The starting design was a nanobody (VHH) modelled against the flagellar assembly factor FliW from Chitinibacteraceae. All structures and binding outcomes described here were computed rather than measured.

Target sequence: METYNTPFGEIQVDPETVISFPSGLPGLPACKRFKLLHEDKPNPQVMWLQSLDDMAVFFNVIDSEILGLNYQITLSDEECAEIDMQDGDEAKLLLVLRRKEEGSSGIEANTQAPFVLNLRTRRALQKTGVRADVVFRNV

Starting nanobody: QLQLVESGGGLVQAGGSMRLSCAASRNSDFAGMGWHRQAPGKQRELVAKTFKGIIHIADSVKGRFTISRDNTKNTVYLQMNSLKVEDTAVYYCAANEPGSSDPYWGQGTQVTVSS

Predicted structure:
Amino acid sequence: METYNTPFGEIQVDPETVISFPSGLPGLPACKRFKLLHEDKPNPQVMWLQSLDDMAVFFNVIDSEILGLNYQITLSDEECAEIDMQDGDEAKLLLVLRRKEEGSSGIEANTQAPFVLNLRTRRALQKTGVRADVVFRNV
Amino acid sequence: QLQLVESGGGLVQAGGSMRLSCAASRNSDFAGMGWHRQAPGKQRELVAKTFKGIIHIADSVKGRFTISRDNTKNTVYLQMNSLKVEDTAVYYCAANEPGSSDPYWGQGTQVTVSS
């Protein structure tokens, strides 16, 4: 367990739960280690992705499946290799949340730059330039 | 016994299009389904693969081929556009159960692209 002082308080991090971004983030190549945090309550719905390399870097995120979105992203050979995506693996798509307008209670998810997390390897990347062809299905 | 059955292959002129289909013989919750190909004298190579929510398309066919999946029919499709002579190969369907790196394979379908 390692201790980190975040803008939201002190946290204890098990090294085995750290998410590795091998190339960092677009524009932030030094931010390579992250912790996924959630509210301390049953069935938390809002999470944030906290950099362990720069405590000022964090993102409020949501699992795309919780929003009921049926959207697909395409990964290149290099991107699949970066997160070691292999046959039978499963991934989580995390979308950054932001307020629709200043002073508004509306929240929207950024579908153009998802975080892609390989659940087996705990390696991740941020895919940018995604075209937002999202198909909602009620199944 | 699970079978993967490919269809849609044949002869097509360069620059043309073709759609391949692969249907699983029983309902299964595959983690991924996709296509590989093998040209004469070459090793089998990945063409495209779907995971739930994620698509991997080989760089050699990016922009020309697309893959889609119909989970209600346990069927995966490969749409091949702007076909080139070097796309000539036997195309194999593959499917993986969750957590398994050992896919089920179809028998293959021949695609021949003439100049």

Residues are numbered sequentially along each chain, not by an antibody scheme.

The nanobody rested mainly on its CDR2. The backbone of G53 and I55 hydrogen-bonded to the target strand carrying I73 and L75, while binder I54 lay against those hydrophobic residues and target L93. Binder H56 and D59 met target D77. A second area of contact centred on a target loop, where D87 formed a salt bridge with binder K49 and G88 met the binder's A31, N96 and G99.

## Mutant 1: I54V, I55L, G99F

Judged against the starting design, the mutant combining I54V, I55L and G99F had a looser predicted hold on the target. In CDR2, the smaller V54 kept target L75 and L93 but exchanged I73 for A91. L55 preserved the backbone pairing while losing contact with target Q72. In CDR3, F99 only grazed target G88, to which glycine had made a backbone hydrogen bond. Binder A31 gained a contact with target E90. Any of the losses could have mattered, and the starting design remained the current lead.

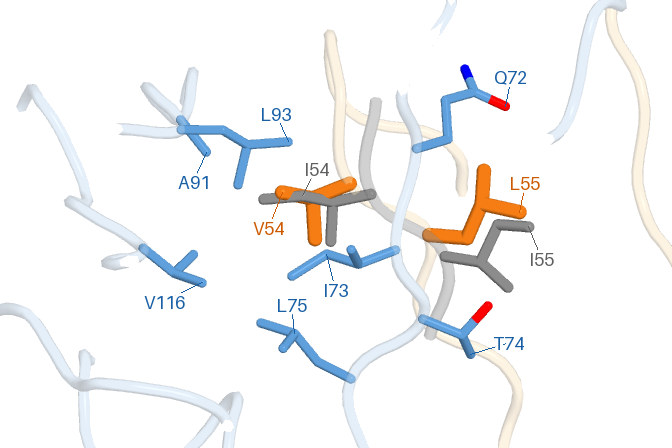
I54V and I55L beside target Q72 to L75, A91, L93 and V116, with old side chains in gray, new ones in orange and target residues in blue. In every panel, a dashed line is a polar contact in that particular model; the discussion ignores those that don't recur across predictions.

## Mutant 2: H56D

The computed verdict on H56D was that it strongly destabilized binding. The CDR2 histidine had hydrogen-bonded to target D77 and rested against both D77 and C80. The mutant could not be placed reliably, so its contacts were unknown. Losing the histidine's fit was a likely cost, perhaps compounded by putting a negative charge beside target D77.

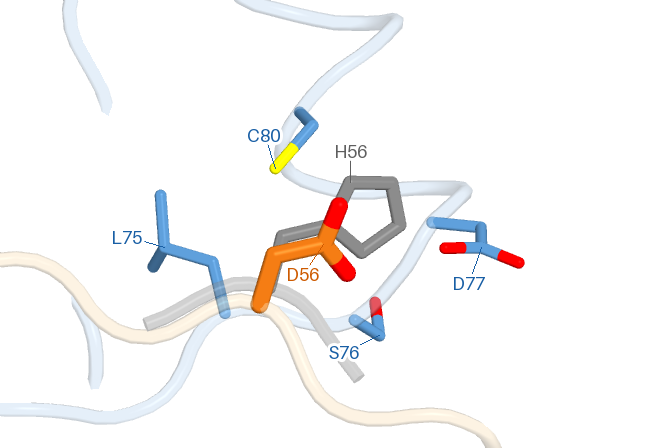
H56D near target L75, S76, D77 and C80.

## Mutant 3: A31S

With A31S, the nanobody was predicted to grip the target about as well as before. This CDR1 alanine had touched target G88, whereas serine touched target E90. One small loop contact apparently substituted for another, and the swap was not kept.

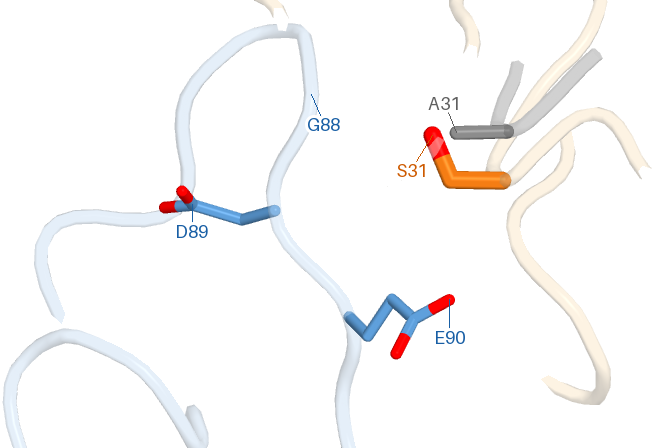
A31S beside target G88, D89 and E90.

## Mutant 4: N96R

Compared with the current lead, the N96R mutant had a far looser modelled hold. The CDR3 asparagine had lain against target D87 and G88, but no dependable arrangement emerged with arginine. A positive charge might seem a natural partner for target D87, yet a salt bridge also requires suitable geometry, which this position may not have offered.

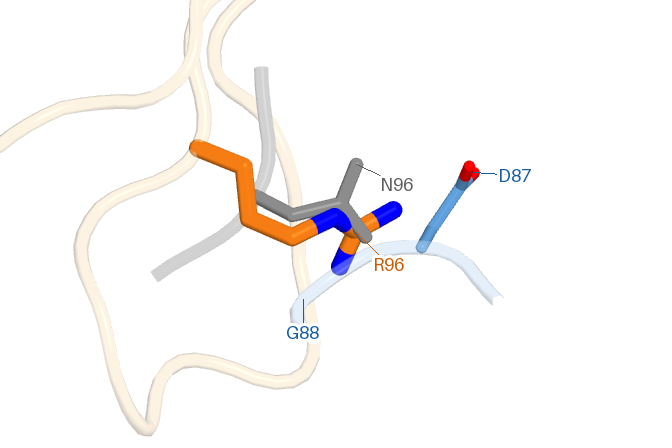
N96R near target D87 and G88.

## Mutant 5: N96H

The N96H swap was predicted to destabilize binding. Histidine touched target D87 and G88 just as asparagine had, so the contacts did not explain the decline. The current lead kept N96.

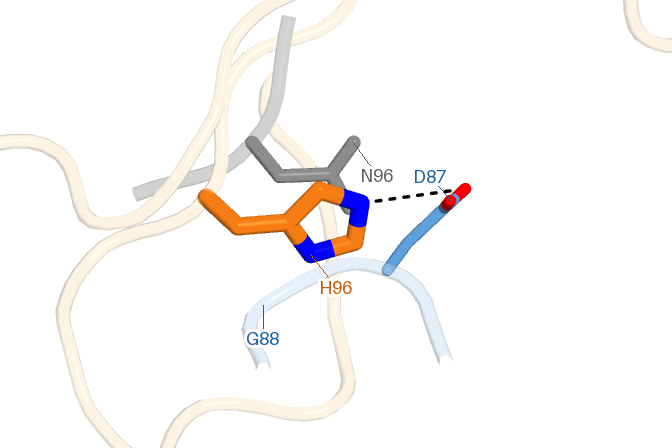
N96H beside target D87 and G88.

## Mutant 6: K49H

With K49H, the nanobody was expected to grip the target better. This CDR2 position gave up its salt bridge to target D87, but histidine stayed against that residue and hydrogen-bonded to its backbone. The surroundings changed too: binder framework residue H36 gained a hydrogen bond to target D87, and binder F51 gained contacts with target Q86 and D87.

The shorter side chain may have let the target loop settle closer. Salt bridges carry a cost for stripping water from their charges, so a snug polar network can outweigh one. This mutant became the current lead.

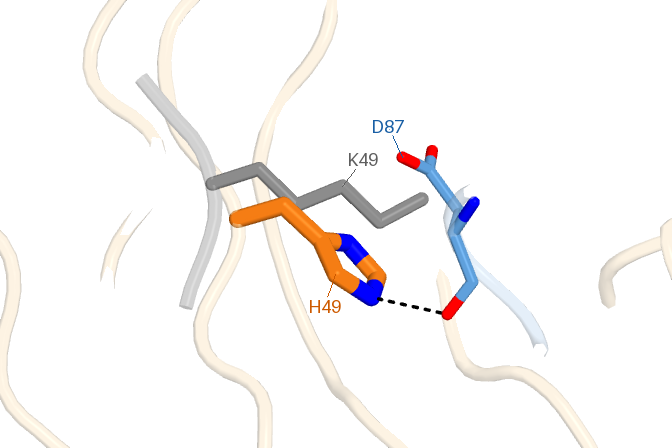
K49H beside target D87.

## Mutant 7: H49R, H56V, A58H

Against the current lead, the mutant carrying H49R, H56V and A58H had a much looser predicted hold. It yielded no trustworthy placement. These CDR2 swaps removed the histidines that bonded to target D87 and D77, and enlarged an alanine that had only brushed D77. Disturbing both polar sites was a plausible cause, although the effects could not be separated. None of the swaps was kept.

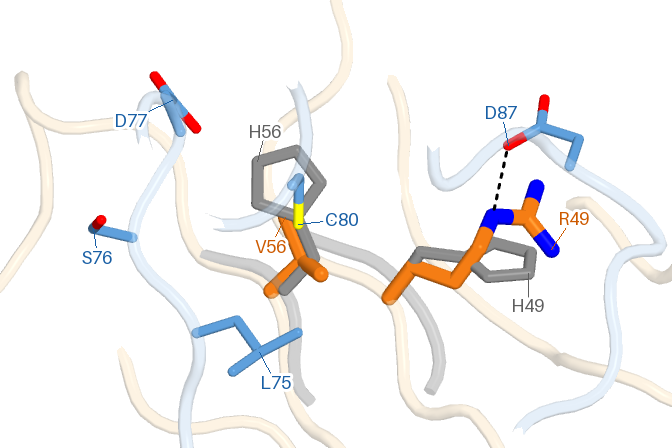
H56V and H49R with target L75, S76, D77, C80 and D87.

## Mutant 8: E97S

The computed verdict on E97S was neutral for binding. Glutamate and serine alike made only glancing contact with target G88, suggesting that this CDR3 side chain contributed little. The current lead retained E97.

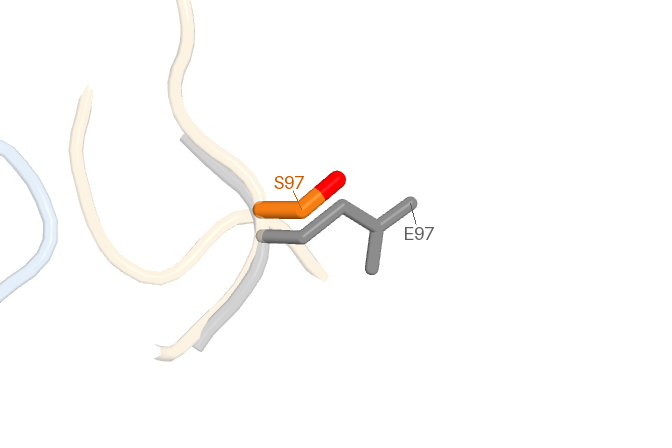
E97S, with no target residue close enough to be drawn.

## Mutant 9: H49Y

With H49Y, the predicted grip was far worse. Histidine had fitted against target D87 and bonded to its backbone, whereas the tyrosine mutant could not be positioned with confidence. Tyrosine's longer ring may have crowded the loop. A preference for a compact polar residue would also fit the poorer results with lysine and with the combination containing arginine. H49 stayed.

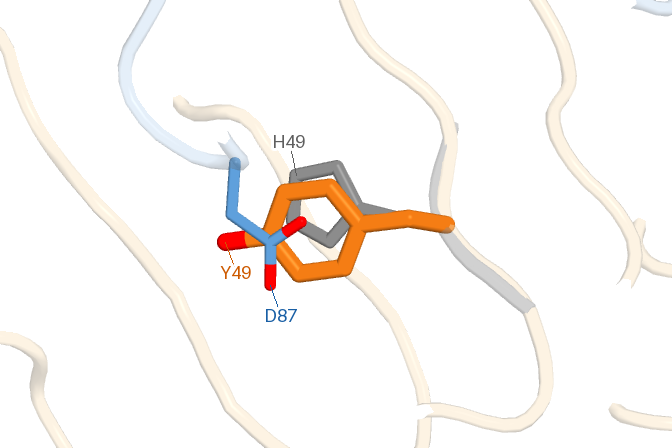
H49Y near target D87, with the mutant laid onto the earlier design's pose.

## Mutant 10: N96D, G99Y, S101R

Together, N96D, G99Y and S101R left the modelled hold much looser than the current lead's. In CDR3, N96 had touched target D87 and G88, G99 had bonded to the backbone of target G88, and S101 had lacked a steady partner. No reliable complex emerged for the mutant. Aspartate may have repelled target D87, or replacing glycine may have restricted the binder loop's shape, but no single swap could be blamed. The set was dropped.

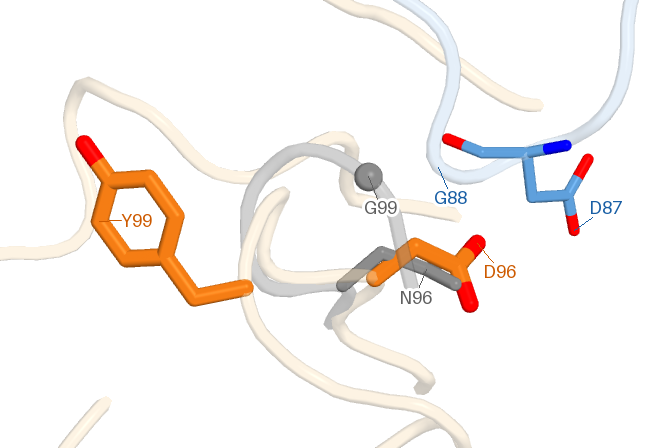
G99Y and N96D near target D87 and G88, with the mutant laid onto the earlier design's pose.

## Mutant 11: H56Y

H56Y was predicted to be strongly destabilizing for binding. Histidine had engaged target D77 and C80, while the mutant's position on the target was uncertain. Tyrosine also offers a ring and a hydrogen-bond donor, but places that donor farther out. Taken with H56D, this suggested that the site depended on histidine's particular size and bonding geometry. The current lead was unchanged.

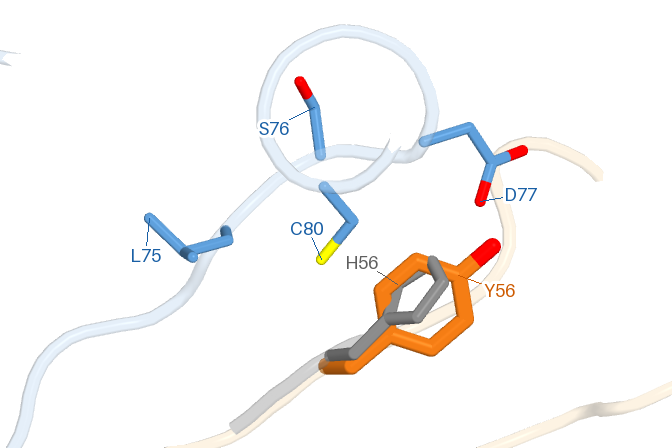
H56Y near target L75, S76, D77 and C80, with the mutant overlaid on the earlier design's pose.

## Mutant 12: N96H

With N96H, now made alongside H49, the nanobody was expected to grip about the same as the current lead. Both side chains again touched target D87 and G88, and the swap was not kept. It had been unfavorable alongside K49, so its effect may have depended on how binder position 49 engaged the same loop.

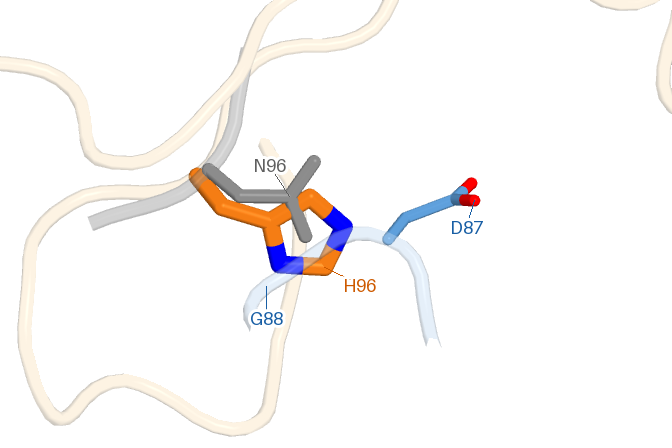
N96H next to target D87 and G88.

## Mutant 13: S101R

Judged against the current lead, the S101R mutant had a firmer predicted hold. Serine had made no lasting contact, but arginine reached from CDR3 to lie against target R120. Meanwhile, binder N96 lost its contact with target D87.

Bringing positive charges together would normally be costly. Arginines can stack their flat ends, however, and acidic target residues nearby, such as D87 and D89, may have softened the repulsion. The result also showed that a useful swap could be hidden in an unfavorable combination, as in mutant 10. S101R joined K49H in the current lead.

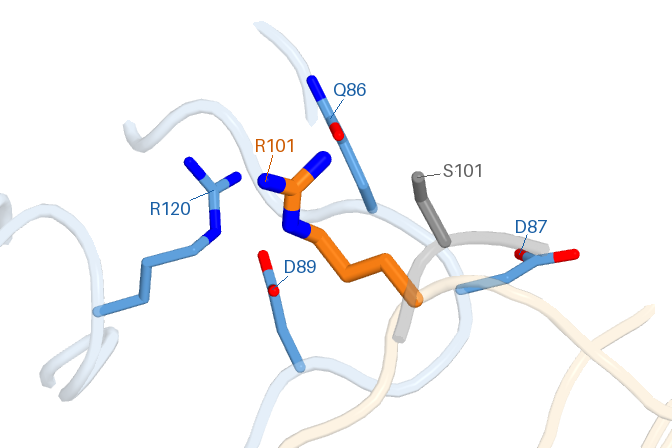
S101R with target Q86, D87, D89 and R120.

## Mutant 14: F51S, I55L, N96Y

The combination of F51S, I55L and N96Y was computed to be neutral for binding. Binder F51 had spread across target M85, Q86, D87 and D89, whereas serine only skimmed the surface. L55 again lost target Q72 while keeping the backbone pairing. On the other hand, Y96 reached target D87 as well as G88, and binder I54 gained target A91.

Gains may have balanced losses, and the set was not kept. Tyrosine's accommodation here suggested that bulk alone did not explain the earlier N96R result.

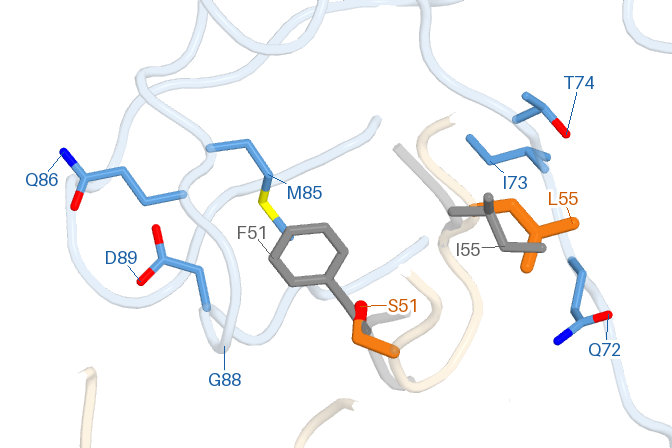
I55L and F51S with target Q72, I73, T74, M85, Q86, G88 and D89.

## Mutant 15: I55Y

With I55Y, the nanobody was predicted to grip the target worse. Tyrosine kept the backbone bonds to target I73 and L75, kept the contacts with target Q72 and T74, and added a hydrogen bond to Q72. The contacts therefore did not explain the result, although an exposed hydrogen bond often adds little because it replaces one to water. I55 was retained.

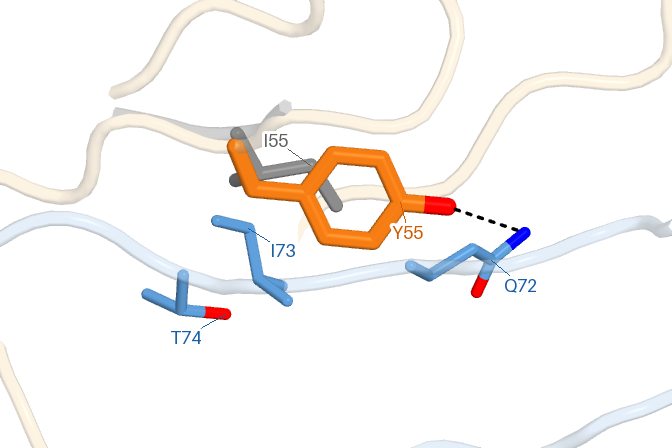
I55Y beside target Q72, I73 and T74.

## Mutant 16: F51Y, G53Q, E97L

Relative to the current lead, the mutant with F51Y, G53Q and E97L had a firmer modelled hold. Y51 covered the same target loop residues as phenylalanine, and position 97 had no steady contact before or after. Q53 kept glycine's backbone bond to target I73, while its side chain hydrogen-bonded to target S64 and the backbone of target Y71 and lay against target L93. This made G53Q the most visible change, though its contribution was not isolated. All three swaps were carried forward.

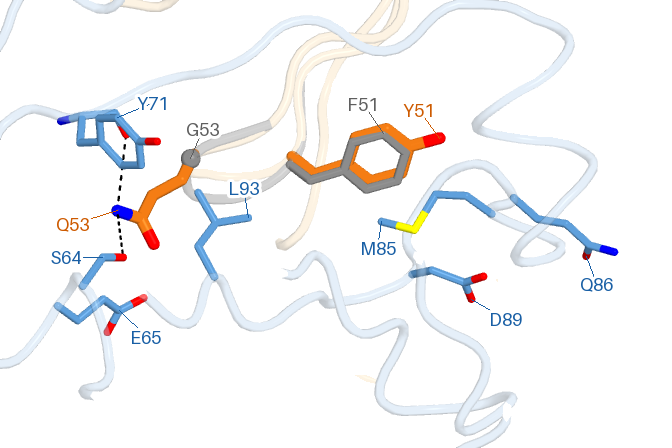
F51Y and G53Q with target S64, E65, Y71, M85, Q86, D89 and L93.

## The resulting design

The best design overall was mutant 16, which differed from the start by K49H, F51Y, G53Q, E97L and S101R. It was predicted to bind far better than the starting nanobody, and its interface was modelled with confidence.

Final sequence: QLQLVESGGGLVQAGGSMRLSCAASRNSDFAGMGWHRQAPGKQRELVAHTYKQIIHIADSVKGRFTISRDNTKNTVYLQMNSLKVEDTAVYYCAANLPGSRDPYWGQGTQVTVSS

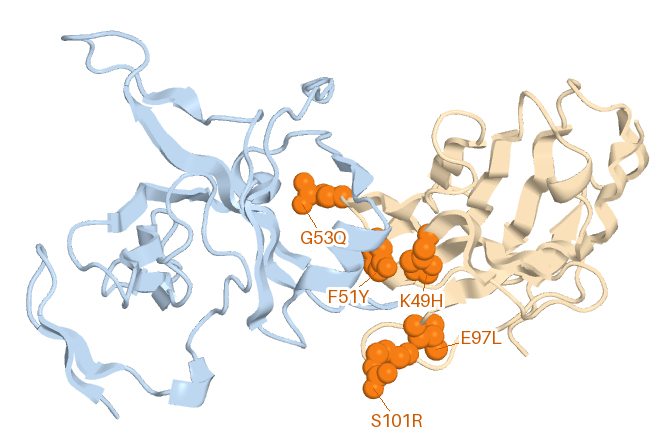
The whole final complex, with the target in pale blue, the binder in pale orange and side chains that differ from the start as orange spheres.

The predictions favored a binder whose CDR2 backbone paired with target I73 and L75. Hydrophobic side chains supported that pairing, with binder I54 facing target I73, L75 and L93, and binder I55 and I57 lying against target T74. Beside them, the best design used Q53 to reach target S64 and Y71, and K52 to form a salt bridge with target E65. At target D77 and C80, histidine at binder position 56 was preferred to every alternative tried.

Around target D87, the predictions favored compact polar contacts from binder H49 and H36. The best design also laid an aromatic residue at position 51 across that loop, although serine was tolerated in one combination. Arginine at binder position 101 extended the interface to target Q86 and R120, while binder positions 31 and 97 appeared permissive.

The predictions argued against aspartate or tyrosine at binder position 56, long or bulky residues at 49, tyrosine at 55 and arginine at 96. Large aromatics in place of binder G99 were also suspect, though tried only in combinations. On this largely acidic surface, side-chain fit appeared to be a better guide than opposite charge alone.